Student: An arginine juts from a helix in this site, flanked by more arginines and a leucine. The target is a winged helix-turn-helix domain-containing protein from Hyphomicrobiales.

Target: DNKKDRKIYSFGEWVLNVKLRRLTYGEDQEVKLTAGEFNLLAAFLRAPRQVLSREQLLSASRVHDEEVFDRSIDVLILRLRRKLERDPSKPTLIKTERGAGYVFDADVEVTYKGGRKV

Starting minibinder: MTKEERKAKLDKLLDEHEEAGDKFLNKMIKEDPKFAEIFRESNNWLDVLAEQGDEFVKRFEEFIKNQ

A model of the two together, with the target as the first chain:
Amino acid sequence: DNKKDRKIYSFGEWVLNVKLRRLTYGEDQEVKLTAGEFNLLAAFLRAPRQVLSREQLLSASRVHDEEVFDRSIDVLILRLRRKLERDPSKPTLIKTERGAGYVFDADVEVTYKGGRKV
Amino acid sequence: MTKEERKAKLDKLLDEHEEAGDKFLNKMIKEDPKFAEIFRESNNWLDVLAEQGDEFVKRFEEFIKNQ
């Protein structure tokens, strides 16, 4: 089986289904992400509690067929915070690490949908 | 305006004008190194925007109007 197709990230009440590129809060509240926002969030979830530089985040957030990606990573972080944070001006998930970049400050659980039980 | 009134107005502008708002912020970051530094180093970016004063809000509104 290809586990990548079934990877699920869980953090707090949030669930990111990687195959479906679908972010939900609780059981059924979907929050739409742009391709860049999804890529950025996925990069954070692959490396929780690790400081990622702006260069690393910019590289991770790129959409291959986008003609010009001239958005500052900081504006993309702003948009992601507005979708994930209860109060985007007082973030608890996506935190600025001064002089270094950003860190995803949460416990992240990885599961695989449809895994076989013996 | 008070700082809290600017915050509320900026919050609304960012919500109602996603694409234009992003363009304005990217422009400010590119053209104003002092703004860029403050914005990049703060967790509380809405406070940062509100601290720029009434002139910043006016410029934001004008930019959106011309899009």

How do they meet?

Tutor: All structures and binding changes here are computed, not measured. That arginine, the target's Arg82, pairs with binder Asp11 and Asp15. Binder Phe39 and Trp45 lie against the target's Leu78.

Student: What does E18N/N26V do to the binder?

Tutor: It ranks worse, with no reliable docking. In binder helix 2, Glu18 contacts target Arg79, and Asn26 hydrogen-bonds to the backbone of target Ser72. Valine's side chain cannot make that bond, but either mutation could be responsible.

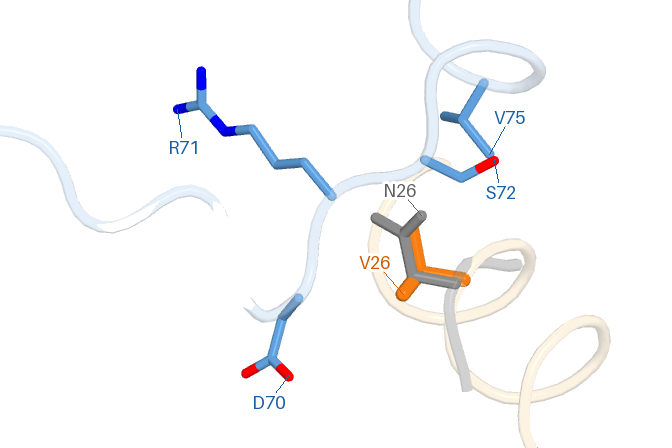
N26V near target Asp70, Arg71, Ser72 and Val75, with the old side chain gray, the new orange and target residues blue. These views use one predicted model apiece and draw its polar contacts as dashes; some don't hold up in repeat predictions, and the text doesn't count them.

Student: And D11A/L46P?

Tutor: The predicted effect is large and positive, so this becomes the running best. Ala11 gives up helix 1's Asp11 salt bridge to target Arg82. In helix 4, Leu46 only grazes target Ser89, whereas Pro46 rests against both Pro88 and Ser89. Proline's rigid ring may suit that target loop, though the mutations aren't separated.

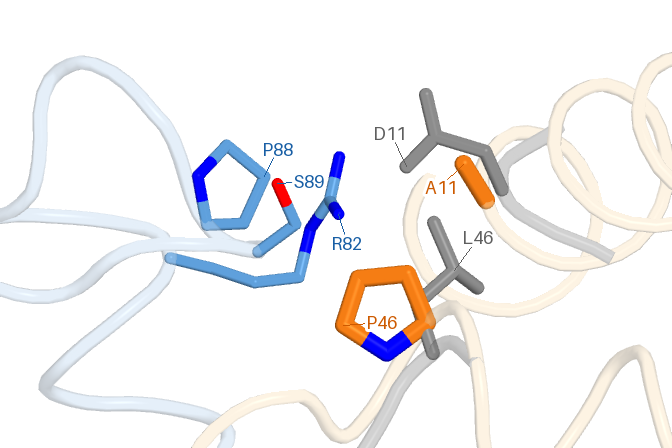
L46P and D11A with target Arg82, Pro88 and Ser89.

Student: What about L25N/F39L?

Tutor: It ranks far worse, and its placement is uncertain. Binder Leu25 in helix 2 covers target Val75, and Phe39 in helix 3 covers target Asp74 and Leu78. Making one polar and the other smaller plausibly erodes a nonpolar patch.

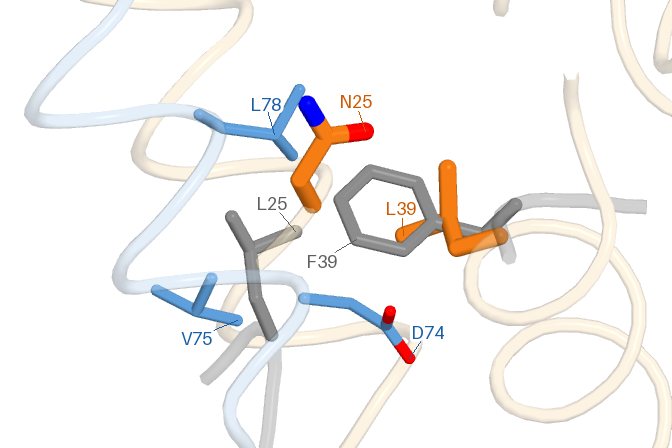
F39L and L25N beside target Asp74, Val75 and Leu78.

Student: How does L14M/L25M fare?

Tutor: Far worse, with no dependable model of the complex. The binder's leucines lie against target Arg79 and Val75. Methionine is also hydrophobic, so shape or flexibility may matter at one or both positions.

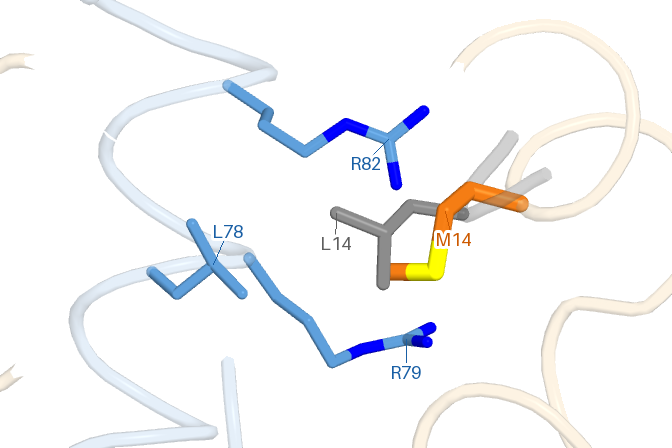
L14M near target Leu78, Arg79 and Arg82.

Student: And D15P/E41L?

Tutor: The predicted effect is strongly negative, leaving no trustworthy docking. Binder Asp15 and Glu41 form salt bridges with target Arg82 and Arg54, respectively. Both charges vanish, and proline may also distort helix 1.

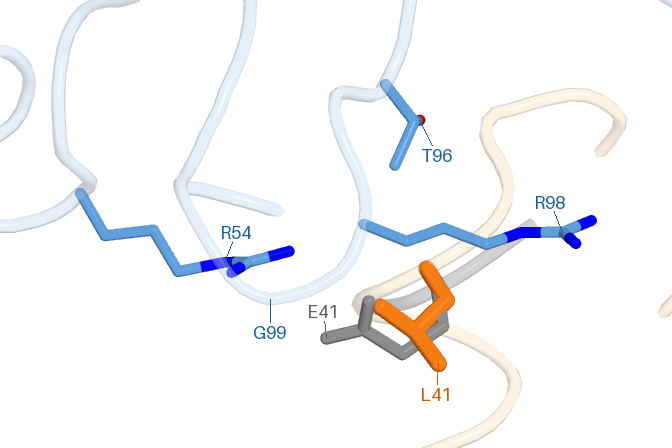
E41L laid onto the earlier design's pose, with target Arg54, Thr96, Arg98 and Gly99.

Student: What happens with W45S?

Tutor: It ranks far worse. Binder Trp45 in helix 4 spans target Leu78, Arg82 and Pro88, while serine reaches only Ser89. New hydrogen bonds form nearby, but apparently cannot replace a large nonpolar surface.

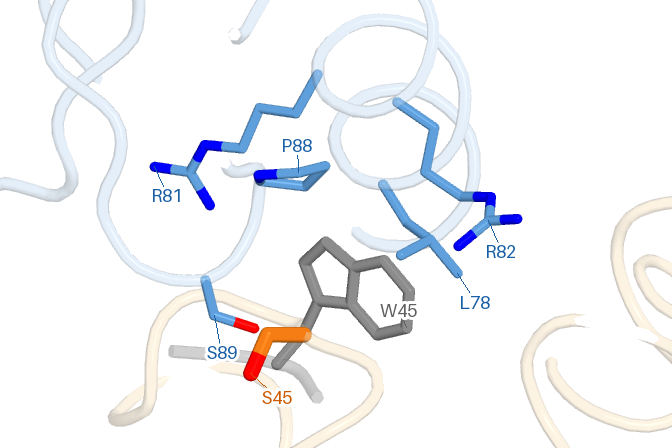
W45S among target Leu78, Arg81, Arg82, Pro88 and Ser89.

Student: How about R40L/N44S?

Tutor: This candidate ranks far worse. In binder helix 3, Leu40 keeps Arg40's packing on target Arg54 and Asp74 and removes a like-charge encounter with Arg54, but loses the salt bridge to Asp74. Binder Ser44, like Asn44, touches target Ser89. The lost bridge is a possible cause, unproven in a pair.

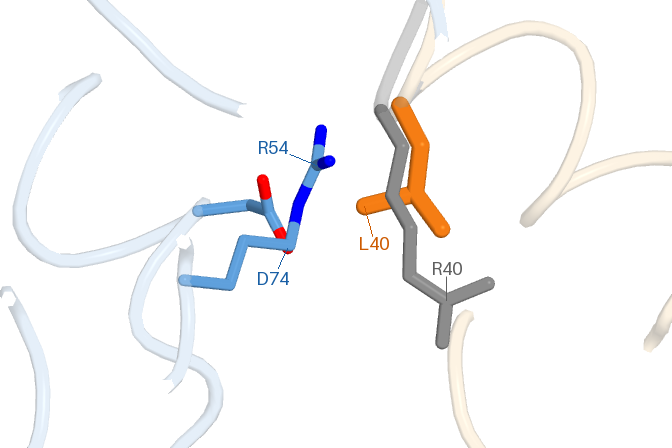
R40L beside target Arg54 and Asp74.

Student: And L14I?

Tutor: The ranking is essentially unchanged, so the running best keeps Leu14. Isoleucine retains the backbone hydrogen bond to target Arg79 but loses the packing against it, which therefore seems dispensable.

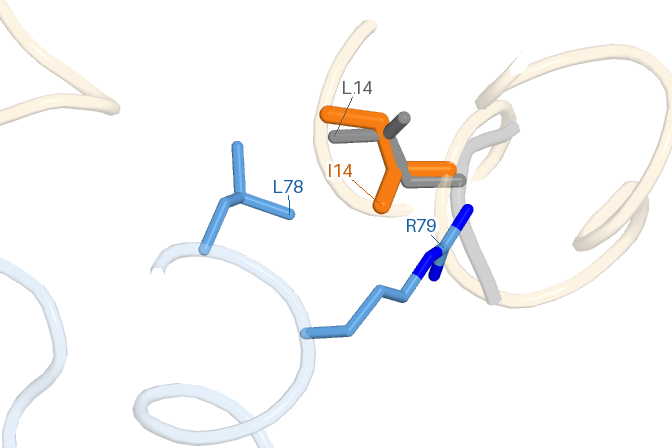
L14I beside target Leu78 and Arg79.

Student: What does N44G do?

Tutor: Its predicted effect is large and negative. Asn44, in the binder loop before helix 4, leans on target Ser89, which glycine scarcely reaches. Binder Asn43 also loses its packing on target Pro91, and binder Trp45 on target Arg82. Asparagine may hold this loop in a shape that positions its neighbors.

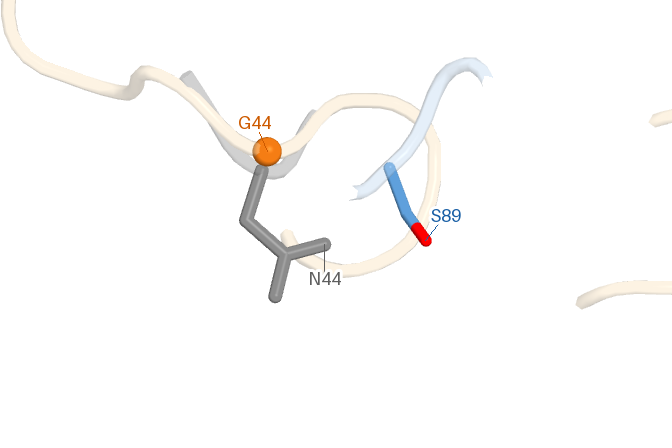
N44G next to target Ser89.

Student: And W45F?

Tutor: It ranks better and is carried forward. Tryptophan contacts target Leu78, Arg82 and Pro88, while phenylalanine settles against Ile77 and Leu78. Binder Ser42 also gains a backbone hydrogen bond to target Thr96. I infer that the smaller ring fits this hydrophobic spot more closely, while keeping bulk that serine lacks.

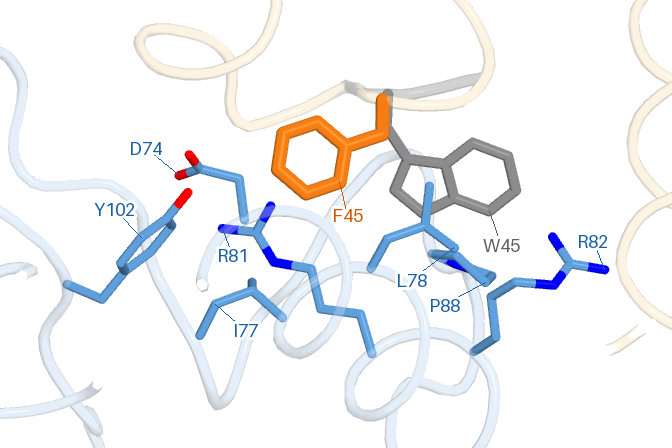
W45F among target Asp74, Ile77, Leu78, Arg81, Arg82, Pro88 and Tyr102.

Student: What about combining L14M/R40L?

Tutor: That ranks far worse, and no convincing complex emerges. It alters the binder residues lying on target Arg79 and on target Arg54 and Asp74. Each mutation has appeared in another unfavorable pair, but neither alone, so the blame stays unassigned.

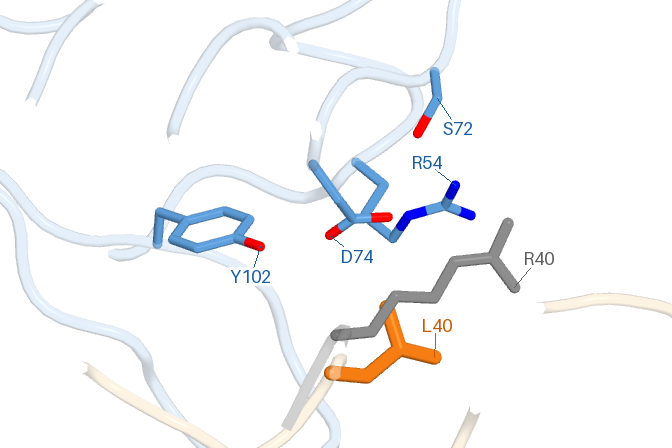
R40L near target Arg54, Ser72, Asp74 and Tyr102.

Student: How does A11D/I38R compare?

Tutor: The predicted effect is positive, making it the running best. Binder Asp11 restores the salt bridge to target Arg82, and binder Phe45 now also reaches target Tyr102. Neither Ile38 nor Arg38, in binder helix 3, holds a steady target contact. The bridge is an appealing explanation, but Arg38 could act indirectly. The earlier gain with D11A/L46P may have come despite the alanine.

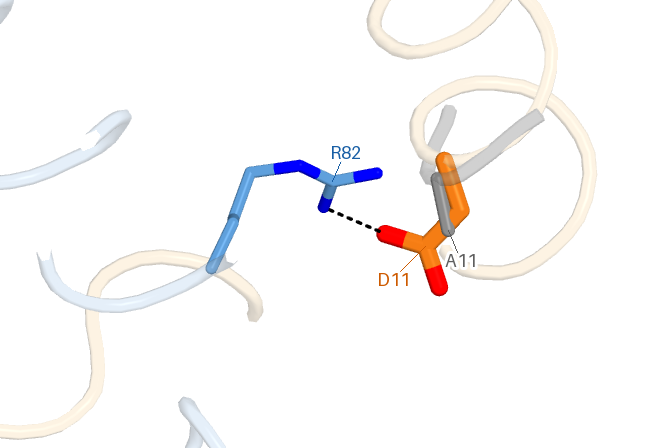
A11D facing target Arg82.

Student: And D11A/F45W?

Tutor: It ranks worse. Binder Ala11 loses the bridge to target Arg82, and binder Trp45 trades target Ile77 and Tyr102 for Arg82 and Pro88. That agrees with the preference for phenylalanine, though both mutations may contribute.

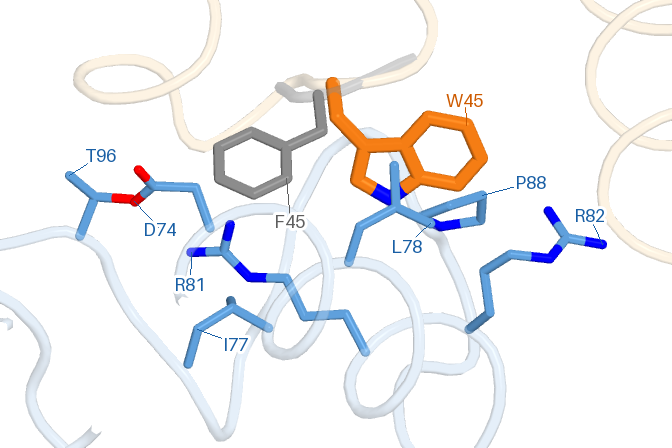
F45W among target Asp74, Ile77, Leu78, Arg81, Arg82, Pro88 and Thr96.

Student: What comes of H17W/S42L?

Tutor: A strongly negative predicted effect. Both mutations sit in binder loops. Position 17 only brushes target Arg79 with either side chain. Leu42 loses Ser42's backbone hydrogen bond to target Thr96, and binder Phe45 slips off target Tyr102. Perhaps the added bulk displaces the loop carrying position 42.

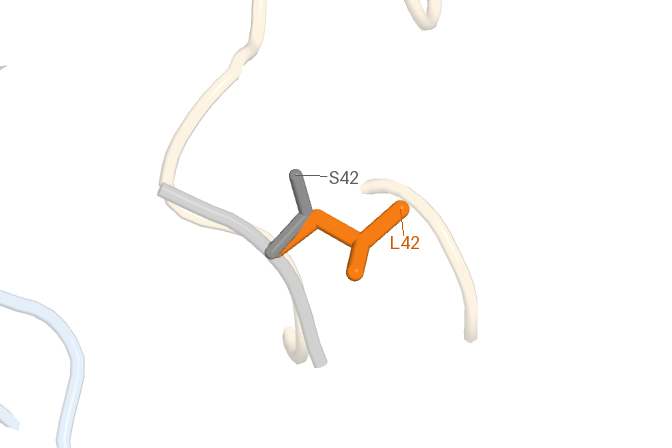
S42L, with no target residue near enough to be drawn.

Student: And L14D/I29H?

Tutor: It ranks worse. Binder Asp14 gains salt bridges to target Arg79 and Arg82, but loses Leu14's backbone bond and packing with Arg79. In binder helix 2, His29 extends Ile29's contact with target Ser72 to Asp74 and Val75, while Asp22 ends up near the like-charged target Glu37. That repulsion, or the cost of stripping water from polar groups, may outweigh the gains.

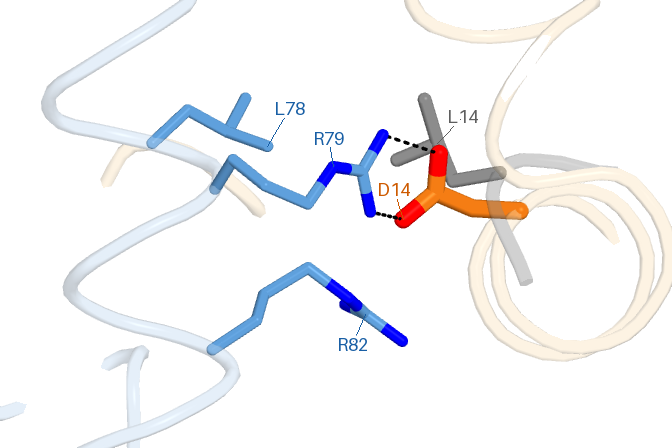
L14D beside target Leu78, Arg79 and Arg82.

Student: What about H17S/E18Q?

Tutor: The predicted effect is about neutral, and the running best stays. Binder Ser17, like histidine, hardly meets target Arg79. Binder Gln18 replaces a like-charge encounter with target Glu37 by a hydrogen bond, but loses the backbone bond to Arg79. These may cancel.

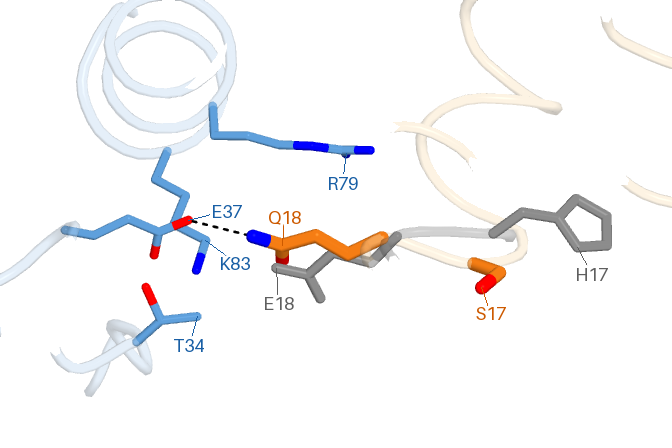
E18Q and H17S with target Thr34, Glu37, Arg79 and Lys83.

Student: Which design comes out on top?

Tutor: The one carrying I38R/W45F/L46P, with Asp11 restored. It ranks far better than the start, and its interface is predicted with confidence.

Final design: MTKEERKAKLDKLLDEHEEAGDKFLNKMIKEDPKFAERFRESNNFPDVLAEQGDEFVKRFEEFIKNQ

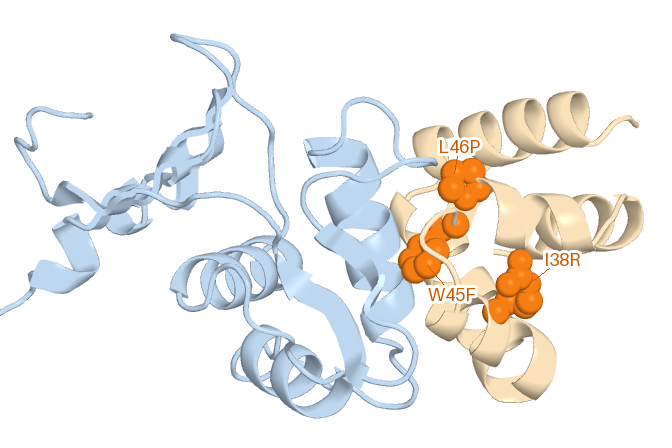
The final complex, with the target pale blue, the binder pale orange and side chains that differ from the start as orange spheres.

Student: So what does this target want?

Tutor: The predictions favor phenylalanine at binder position 45, against target Ile77, Leu78 and Tyr102, preceded by Asn44 on target Ser89. Single mutations support both choices. Paired mutations, less decisively, favor binder Pro46 on target Pro88 and Ser89, binder Asp11 and Asp15 facing target Arg82, and keeping the binder's Leu25, Asn26, Phe39, Arg40 and Ser42. Binder position 14 accepts leucine or isoleucine. In the model, binder Asp22 also pairs with target Arg79, and binder Asn43 hydrogen-bonds to target Arg81 and Thr96.

The predictions argue against serine at binder position 45 and glycine at 44, and more tentatively against proline inside helix 1, bulk at 42, and methionine or aspartate at 14.